The target was a cytosolic protein from Bacillaceae, possibly a single domain of it. The site was a surface of strands and neighbouring loops, with acidic, polar and hydrophobic side chains close together. The binder was a nanobody, numbered here sequentially along its chain. Every structure and every change in binding came from a model's prediction for each variant, and none was measured.

The target sequence: MEVGTLKLFARFRNSCETNEGHGDADLRTHYYRANKDTLFVTVEGIIKKRKGTVITDSSKERGEIAADITNPFASFLIATIVTVRPFETAVDFHLSTERFSPLGNYPALKKVILELYEELDKAHTYIGAGKNAE

The starting nanobody: QVQLQESGGGLVQAGGSLRLSCAASGNIIRYFPNGWYRQAPGKERELVAGILRSGKTDYADSVKGRFTISRDNAKNTVYLQMNSLKPEDTAVYYCAVIKYGTVLDPGGPAYWGQGTQVTVSS

This is the structural model for those sequences.
Amino acid sequence: MEVGTLKLFARFRNSCETNEGHGDADLRTHYYRANKDTLFVTVEGIIKKRKGTVITDSSKERGEIAADITNPFASFLIATIVTVRPFETAVDFHLSTERFSPLGNYPALKKVILELYEELDKAHTYIGAGKNAE
Amino acid sequence: QVQLQESGGGLVQAGGSLRLSCAASGNIIRYFPNGWYRQAPGKERELVAGILRSGKTDYADSVKGRFTISRDNAKNTVYLQMNSLKPEDTAVYYCAVIKYGTVLDPGGPAYWGQGTQVTVSS
């Protein structure tokens, strides 16, 4: 890490993301029984309703939504919606911040992602987490 | 799939200038920190200039004051303006998209370009 690393970049412990093989079971990709277009609208709505959040880019074609978040602190959210099979659609989140905190930002970033998944799980038939999930 | 493509390298005399460009597919330049790395023969690849999503920049001491990293989000392109070039700047220059680190994984380059040769003659 320290070789070839600039000072401003040395502390990149300021993100939280989901993926299929994530070591933290809470952060494994969620899958839903819905088509991509329907799920995209729902995810966009959930993000838009979150107080202090502004969508900065939205593309149904790419299955991507990007948003600036201010609560609990300034951060940047990327949601990715990808069709795996008919009526089997994956949603992933990536949340990052440039905020300095000597105590770290990860628990707060994780909490936001879990809140988003909680809302999404209520809105659509959740069918599982990543294939490495127990 | 993410693709990064550098351009603007070449041969230049000491004291001269070059501007490197890195074009990306998709929006990854906008979403993540970006950096320019270089690798001289027999040396490890090193990050010489970086730009955060916010636009904050940082530079290696060896290039500070001579190199300027910038980004054009509308063109999905990152640049490296290199002025007052020295023979010691001779290297292959790579652009990269840098993911922020997590508690579980340190961050670092996630996607690389193919590289562009910069040669500074004395």
């Amino acid at each position: 890490m320290e070789v070839g690393t600039l000072k401003l970049f040395a502390r990149f412990r300021n993100s939280c993301e989901t993926n299929e093989g994530h070591g933290d079971a809470d952060l494994r990709t969620h899958y839903y029984r819905a088509n991509k277009d329907t799920l995209f609208v729902t995810v966009e709505g959930i993000i838009k309703k979150r107080k202090g959040t502004v969508i900065t880019d939205s593309s149904k074609e790419r299955g991507e939504i990007a948003a600036d978040i201010t609560n609990p602190f300034a951060s940047f959210l990327i949601a990715t919606i990808v069709t795996v099979r008919p009526f089997e659609t994956a949603v992933d989140f990536h949340l990052s911040t440039e905020r300095f905190s000597p105590l770290g930002n990860y628990p707060a970033l994780k909490k936001v992602i879990l809140e988003l998944y909680e809302e999404l799980d209520k809105a659509h038939t959740y069918i599982g987490a990543g294939k490495n999930a127990e | 799939q993410v693709q990064l493509q550098e351009s603007g390298g070449g041969l230049v005399q000491a004291g001269g200038s070059l501007r490197l460009s890195c074009a990306a597919s998709g929006n990854i330049i906008r979403y993540f920190p970006n950096g320019w790395y270089r690798q001289a023969p027999g040396k490890e690849r090193e990050l010489v200039a970086g730009i955060l999503r916010s636009g904050k920049t940082d530079y290696a001491d060896s290039v500070k004051g001579r190199f300027t990293i910038s980004r054009d989000n509308a063109k999905n392109t990152v640049y490296l303006q290199m002025n007052s070039l020295k023979p010691e700047d001779t290297a292959v220059y790579y652009c990269a998209v840098i993911k922020y680190g997590t508690v579980l994984d340190p961050g670092g380059p996630a996607y690389w370009g193919q590289g562009t040769q910069v040669t500074v003659s004395s």

The first mutant was R53Y, in CDR2. The arginine had formed a salt bridge with target D68, rested against F76 and hydrogen-bonded to E98 through its backbone. Predicted binding was much weaker, with no reliable pose. Tyrosine could plausibly pack on F76, but it could not replace the positive charge facing D68.

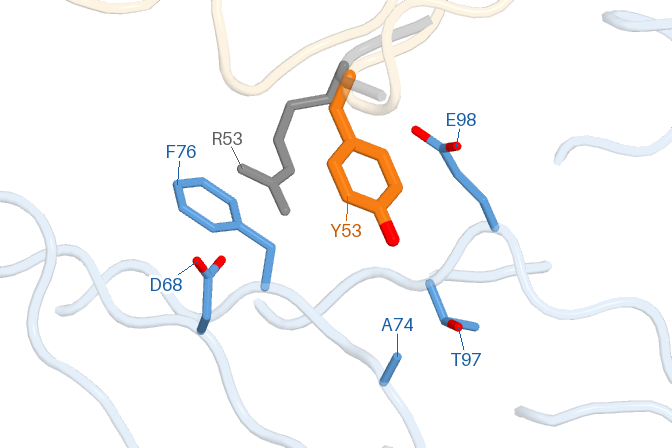
R53Y overlaid on the parent's pose near target D68, F76 and E98, with the old side chain gray, the new one orange and target residues blue. In every panel, a dashed line is a polar contact in that particular model; some don't hold up in repeat predictions, and the text doesn't count them.

Next came L52N with G107A. Binder L52 had packed against target L8, F9, F12 and E98, while G107, in CDR3, had no steady contact. The pair was predicted to destabilize the complex severely, and the model could not place the nanobody with confidence. A polar amide probably suited those mostly hydrophobic neighbours poorly, although the alanine may have contributed.

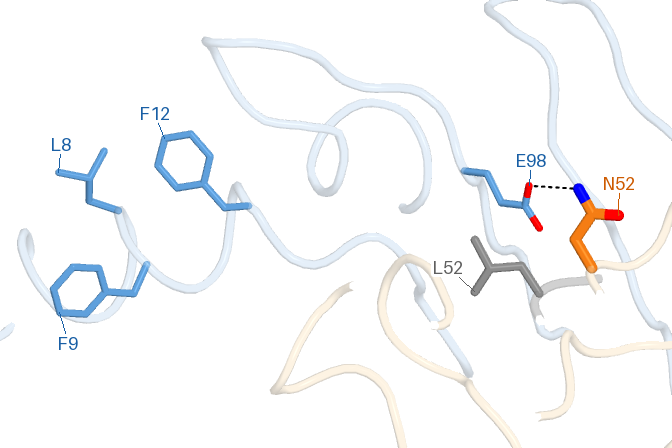
L52N beside target L8, F9, F12 and E98.

The third mutant combined F32L in CDR1 with I98Y in CDR3. The phenylalanine had lain against target I78 and H94, the isoleucine against F9 and F12. Predicted binding was weaker, and the pose was uncertain. Either change of shape could have spoiled the fit.

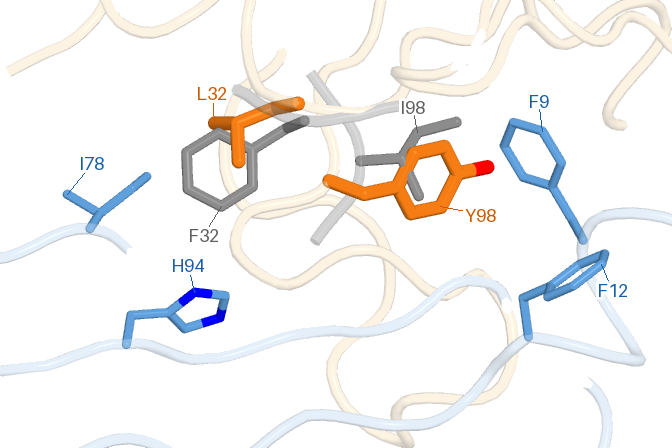
F32L and I98Y with target F9, F12, I78 and H94.

G50I and D58Q both fell in CDR2. Binder G50 had grazed target L6 and F9, while D58 had packed on L6 and L8 and hydrogen-bonded to the backbone of K7 and L8. Together they were predicted to impair binding greatly. No dependable pose emerged; perhaps isoleucine crowded the interface, or the longer glutamine missed those backbone groups.

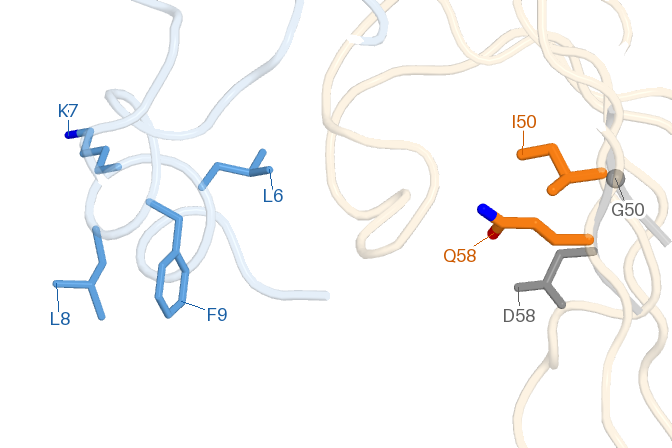
G50I and D58Q near target L6, K7, L8 and F9.

Then came Y100D and T102R, in CDR3. The tyrosine had packed on target S96 and E98, with hydrogen bonds to E98 and, through its backbone, S15. The threonine had rested on S15. Predicted binding was stronger, and this became the parent sequence. In a shifted pose, binder D100 packed on N14 and hydrogen-bonded to S15 and to the backbone of both. R102 lay along E98 and bonded to its backbone. Binder K99 gained a backbone bond to S15, while P33, L52 and I98 left target F9. The new polar network apparently outweighed the lost packing.

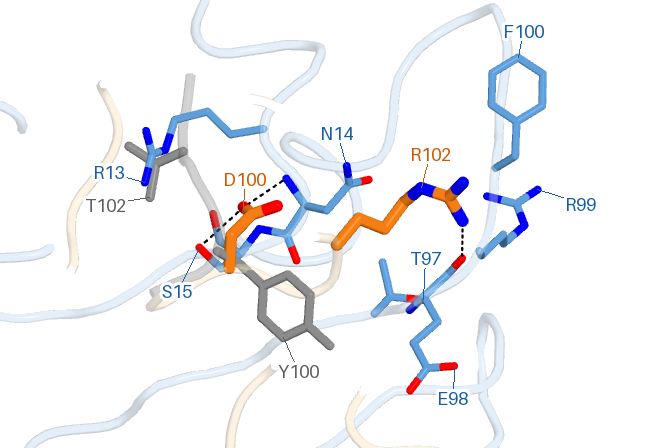
Y100D and T102R among target N14, S15 and E98.

D105P altered a CDR3 residue with no steady target contact. It was predicted to stabilize the complex and was carried forward. Proline made no steady contact either, so the interface offered no explanation, though a stiffer loop or the loss of a negative charge might have helped.

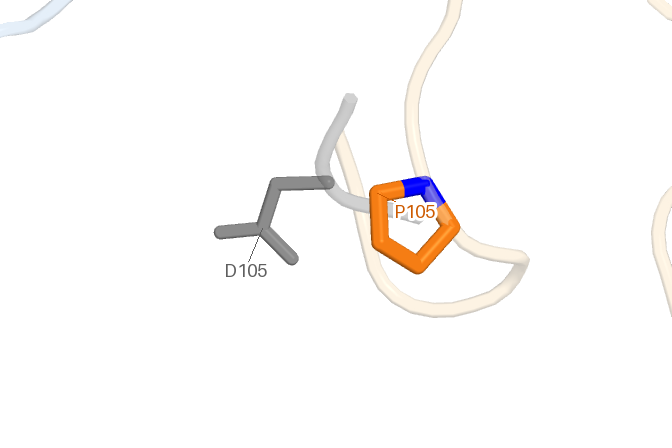
D105P, with no target residue close enough to draw.

The next mutant paired L52N with R102Y. Both old residues packed on target E98, and the arginine also bonded to its backbone. Predicted binding was far weaker, with no trustworthy pose. Both mutations may have loosened the hold on E98, and asparagine 52 had again appeared only with a partner, leaving its own effect unresolved.

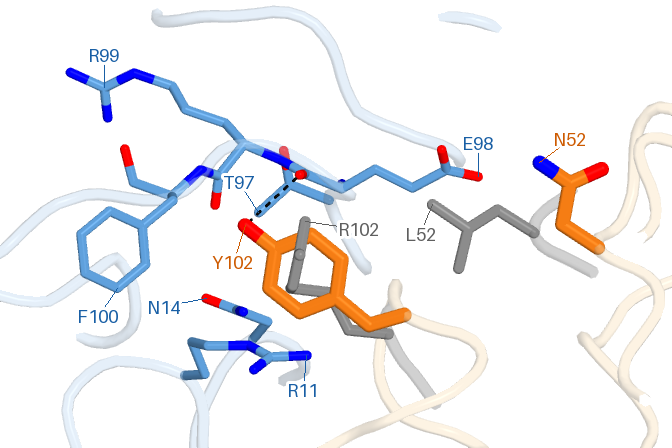
L52N and R102Y near target N14 and E98.

K56G and D100N followed. Binder K56, in CDR2, had no steady contact, whereas D100 gripped target N14 and S15. This pair was predicted to impair binding sharply. The pose moved, G56 just brushed target L8, and N100 made only a backbone bond to S15. Binder D58 and I98 regained contact with target L8 and F9, but R102 lost E98. A neutral amide was probably a poorer partner than a carboxylate for the target's backbone NH groups, though the glycine could also have mattered.

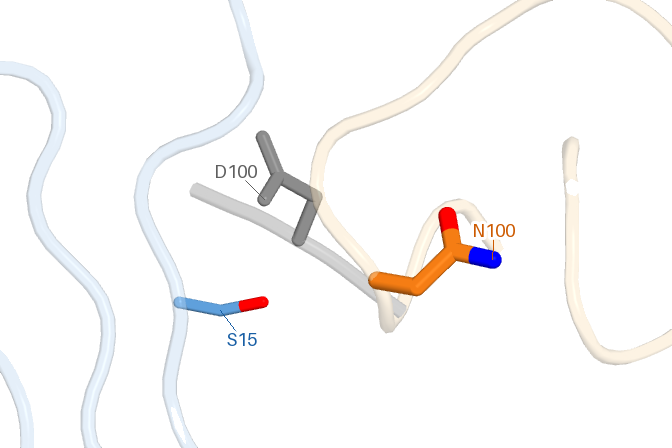
D100N at target S15, with the old binder overlaid on the new pose.

F32H came with L104G. The phenylalanine had packed on target I78 and H94, and the CDR3 leucine had no steady contact. The combination was predicted to improve binding and became the parent sequence. With the pose adjusted, H32 only skimmed I78 and H94, G104 had no steady partner, and binder K99 gained a backbone bond to H94. A smaller ring or a more flexible loop may have let CDR3 settle against that strand.

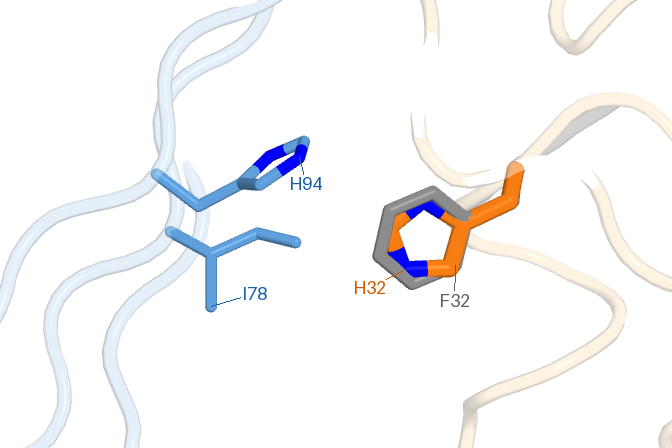
F32H beside target I78 and H94.

Y31I changed a single CDR1 residue. The tyrosine had hydrogen-bonded to target D57 and E64 and packed against E64, A66, F76 and I78. Predicted binding became much weaker, and no confident placement remained. Hydrophobicity alone was evidently insufficient: isoleucine lacked both the ring's reach and its hydroxyl.

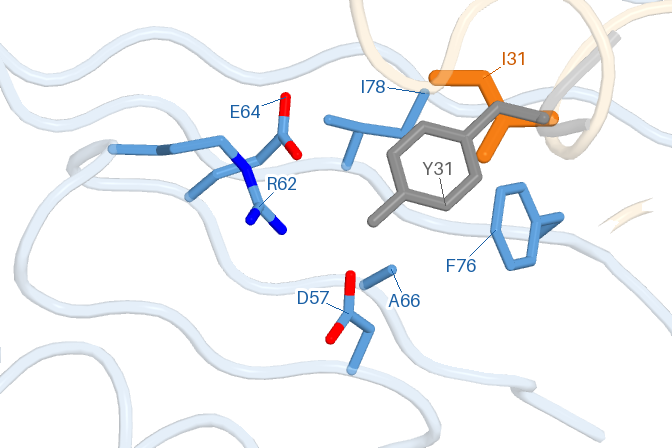
Y31I overlaid on the parent's pose, near target D57, E64, A66, F76 and I78.

Then R30T joined D100T. Binder R30, in CDR1, had formed a salt bridge with target D57, albeit near the like-charged R62, and D100 had held N14 and S15. The mutant was predicted to destabilize the complex greatly. T30 made no steady contact, and T100 only a backbone bond to S15. As the pose shifted toward target L6 and F9, binder N27 and Y31 lost contacts with E64, and K99 its bond to S15. Removing two charged anchors probably cost more than the new packing returned.

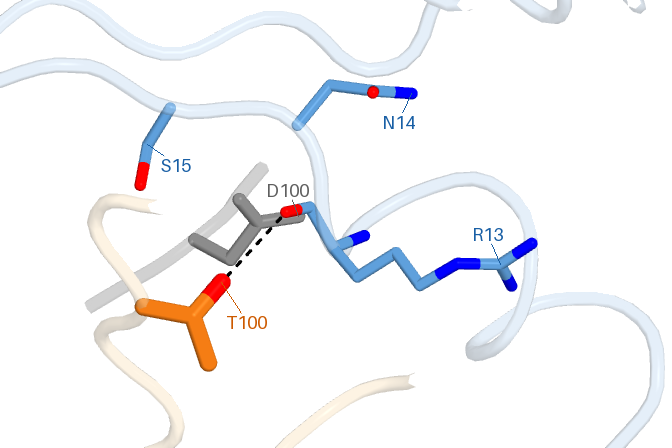
D100T near target R13, N14 and S15, with the old binder overlaid on the new pose.

Y31D and L52M replaced the tyrosine spanning target D57, E64 and the adjacent hydrophobic patch, and the leucine resting on E98. Predicted binding was far weaker. In the altered pose, D31 touched F76 and I78 without the tyrosine's hydrogen bonds, M52 reached L8 and F9 as well as E98, and binder N27 lost E64. A carboxylate likely sat badly in this acidic and greasy region.

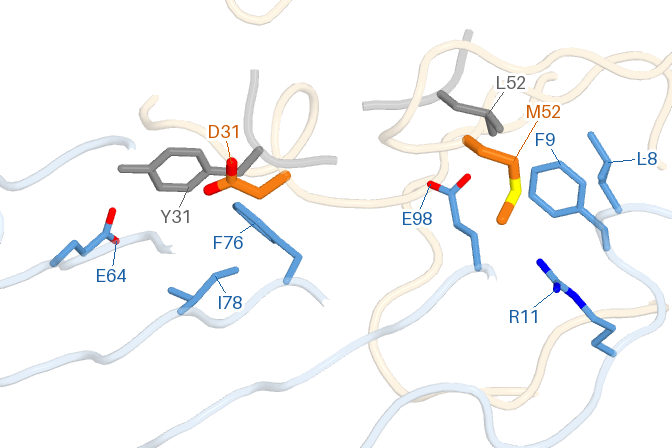
Y31D and L52M with target L8, F9, E64, F76, I78 and E98.

G101K and R102G changed adjacent CDR3 residues. The glycine had shared a backbone-to-backbone bond with target N14, while the arginine packed on N14 and E98 and bonded to the E98 backbone. They were predicted to impair binding severely. K101 merely grazed target S15 and E17, and G102 brushed R13, S15, C16 and Y106. The pose shifted, costing contacts with E64 and the bond from binder K99 to S15. The loop may have needed glycine's compactness, arginine's reach, or both.

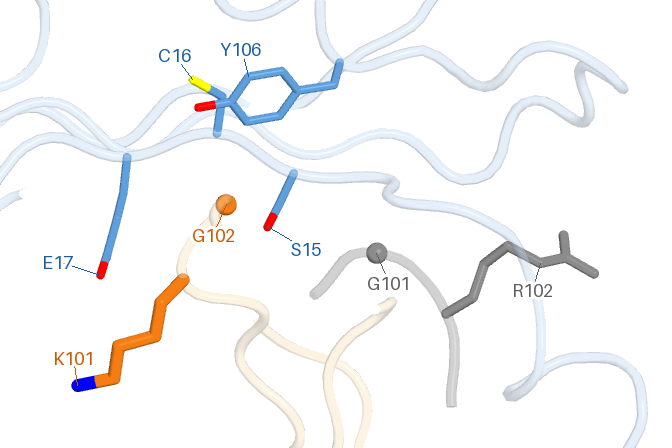
G101K and R102G near target S15, C16, E17 and Y106, with the old binder overlaid on the new pose.

R30Y with G101R replaced the binder's salt-bridge partner for target D57 and the glycine bonded to N14. Predicted binding was much weaker. In a changed pose, Y30 bonded to target T56 and packed on F76, R101 found no steady partner, and binder D100 lost N14. Bulk at 101 may have displaced the loop, compounding the lost salt bridge.

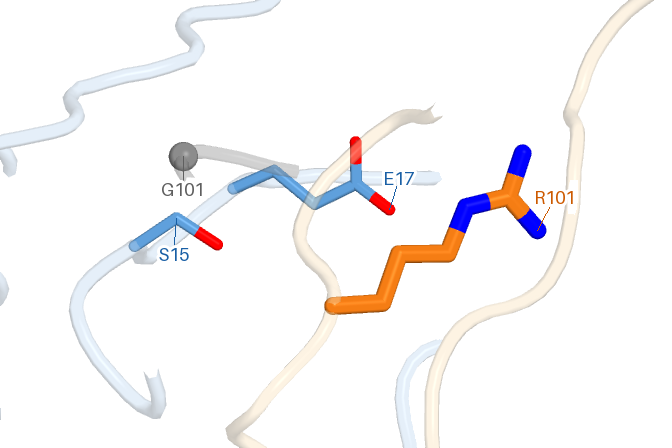
G101R near target S15 and E17, with the old binder overlaid on the new pose.

Y31E and G101D introduced acids in place of the tyrosine bonded to target D57 and E64 and the glycine bonded to N14. The pair was predicted to destabilize the complex strongly, leaving no reliable pose. Repulsion at 31 and a constrained backbone at 101 were both plausible causes.

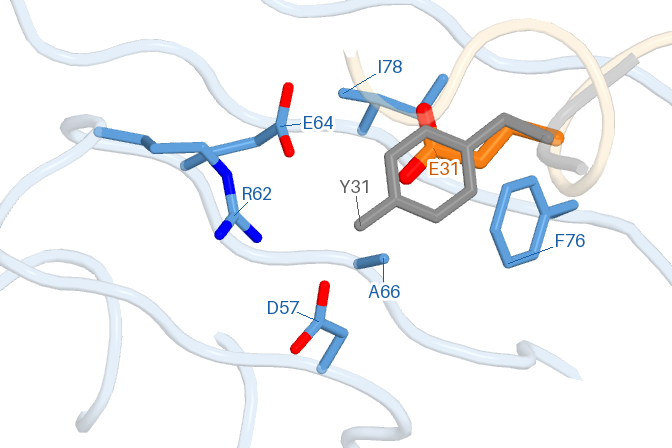
Y31E overlaid on the parent's pose, near target D57, E64, F76 and I78.

The best design overall carried F32H, Y100D, T102R, L104G and D105P. Its predicted binding was far stronger than at the start, and its modelled interface was confident.

Its sequence: QVQLQESGGGLVQAGGSLRLSCAASGNIIRYHPNGWYRQAPGKERELVAGILRSGKTDYADSVKGRFTISRDNAKNTVYLQMNSLKPEDTAVYYCAVIKDGRVGPPGGPAYWGQGTQVTVSS

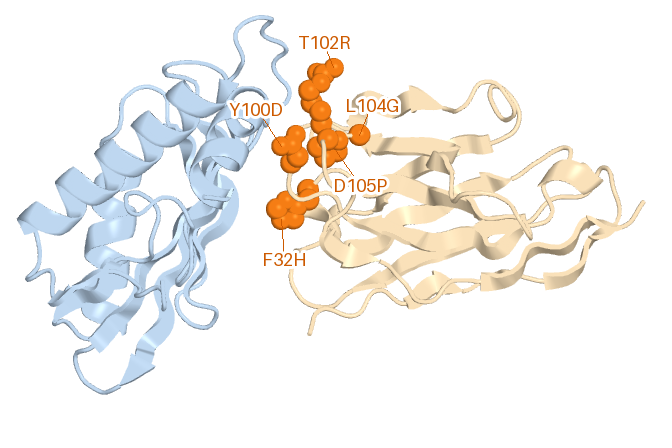
The final complex, with the target pale blue, the binder pale orange and the changed side chains as orange spheres.

So what did this target want? The predictions favored tyrosine at binder position 31, its ring against target A66, F76 and I78 and its hydroxyl by D57 and E64, and arginine at 53, facing D68. Those had the clearest support, from single mutations. Binder R30 and K99 added salt bridges to target D57 and E17, N27 bonded to E64, and L52 and S54 held E98.

In CDR3, the predictions favored aspartate at 100 and glycine at 101 against target N14 and S15, and arginine at 102 along E98, though these were only tested in pairs. Proline at 105 helped without a steady contact, and histidine at 32 and glycine at 104 helped as a pair. The models argued against aliphatic or acidic residues at 31, removing the positive charges facing the target's acids, adding a side chain at 101, and trading this polar network for packing around target L6, L8 and F9.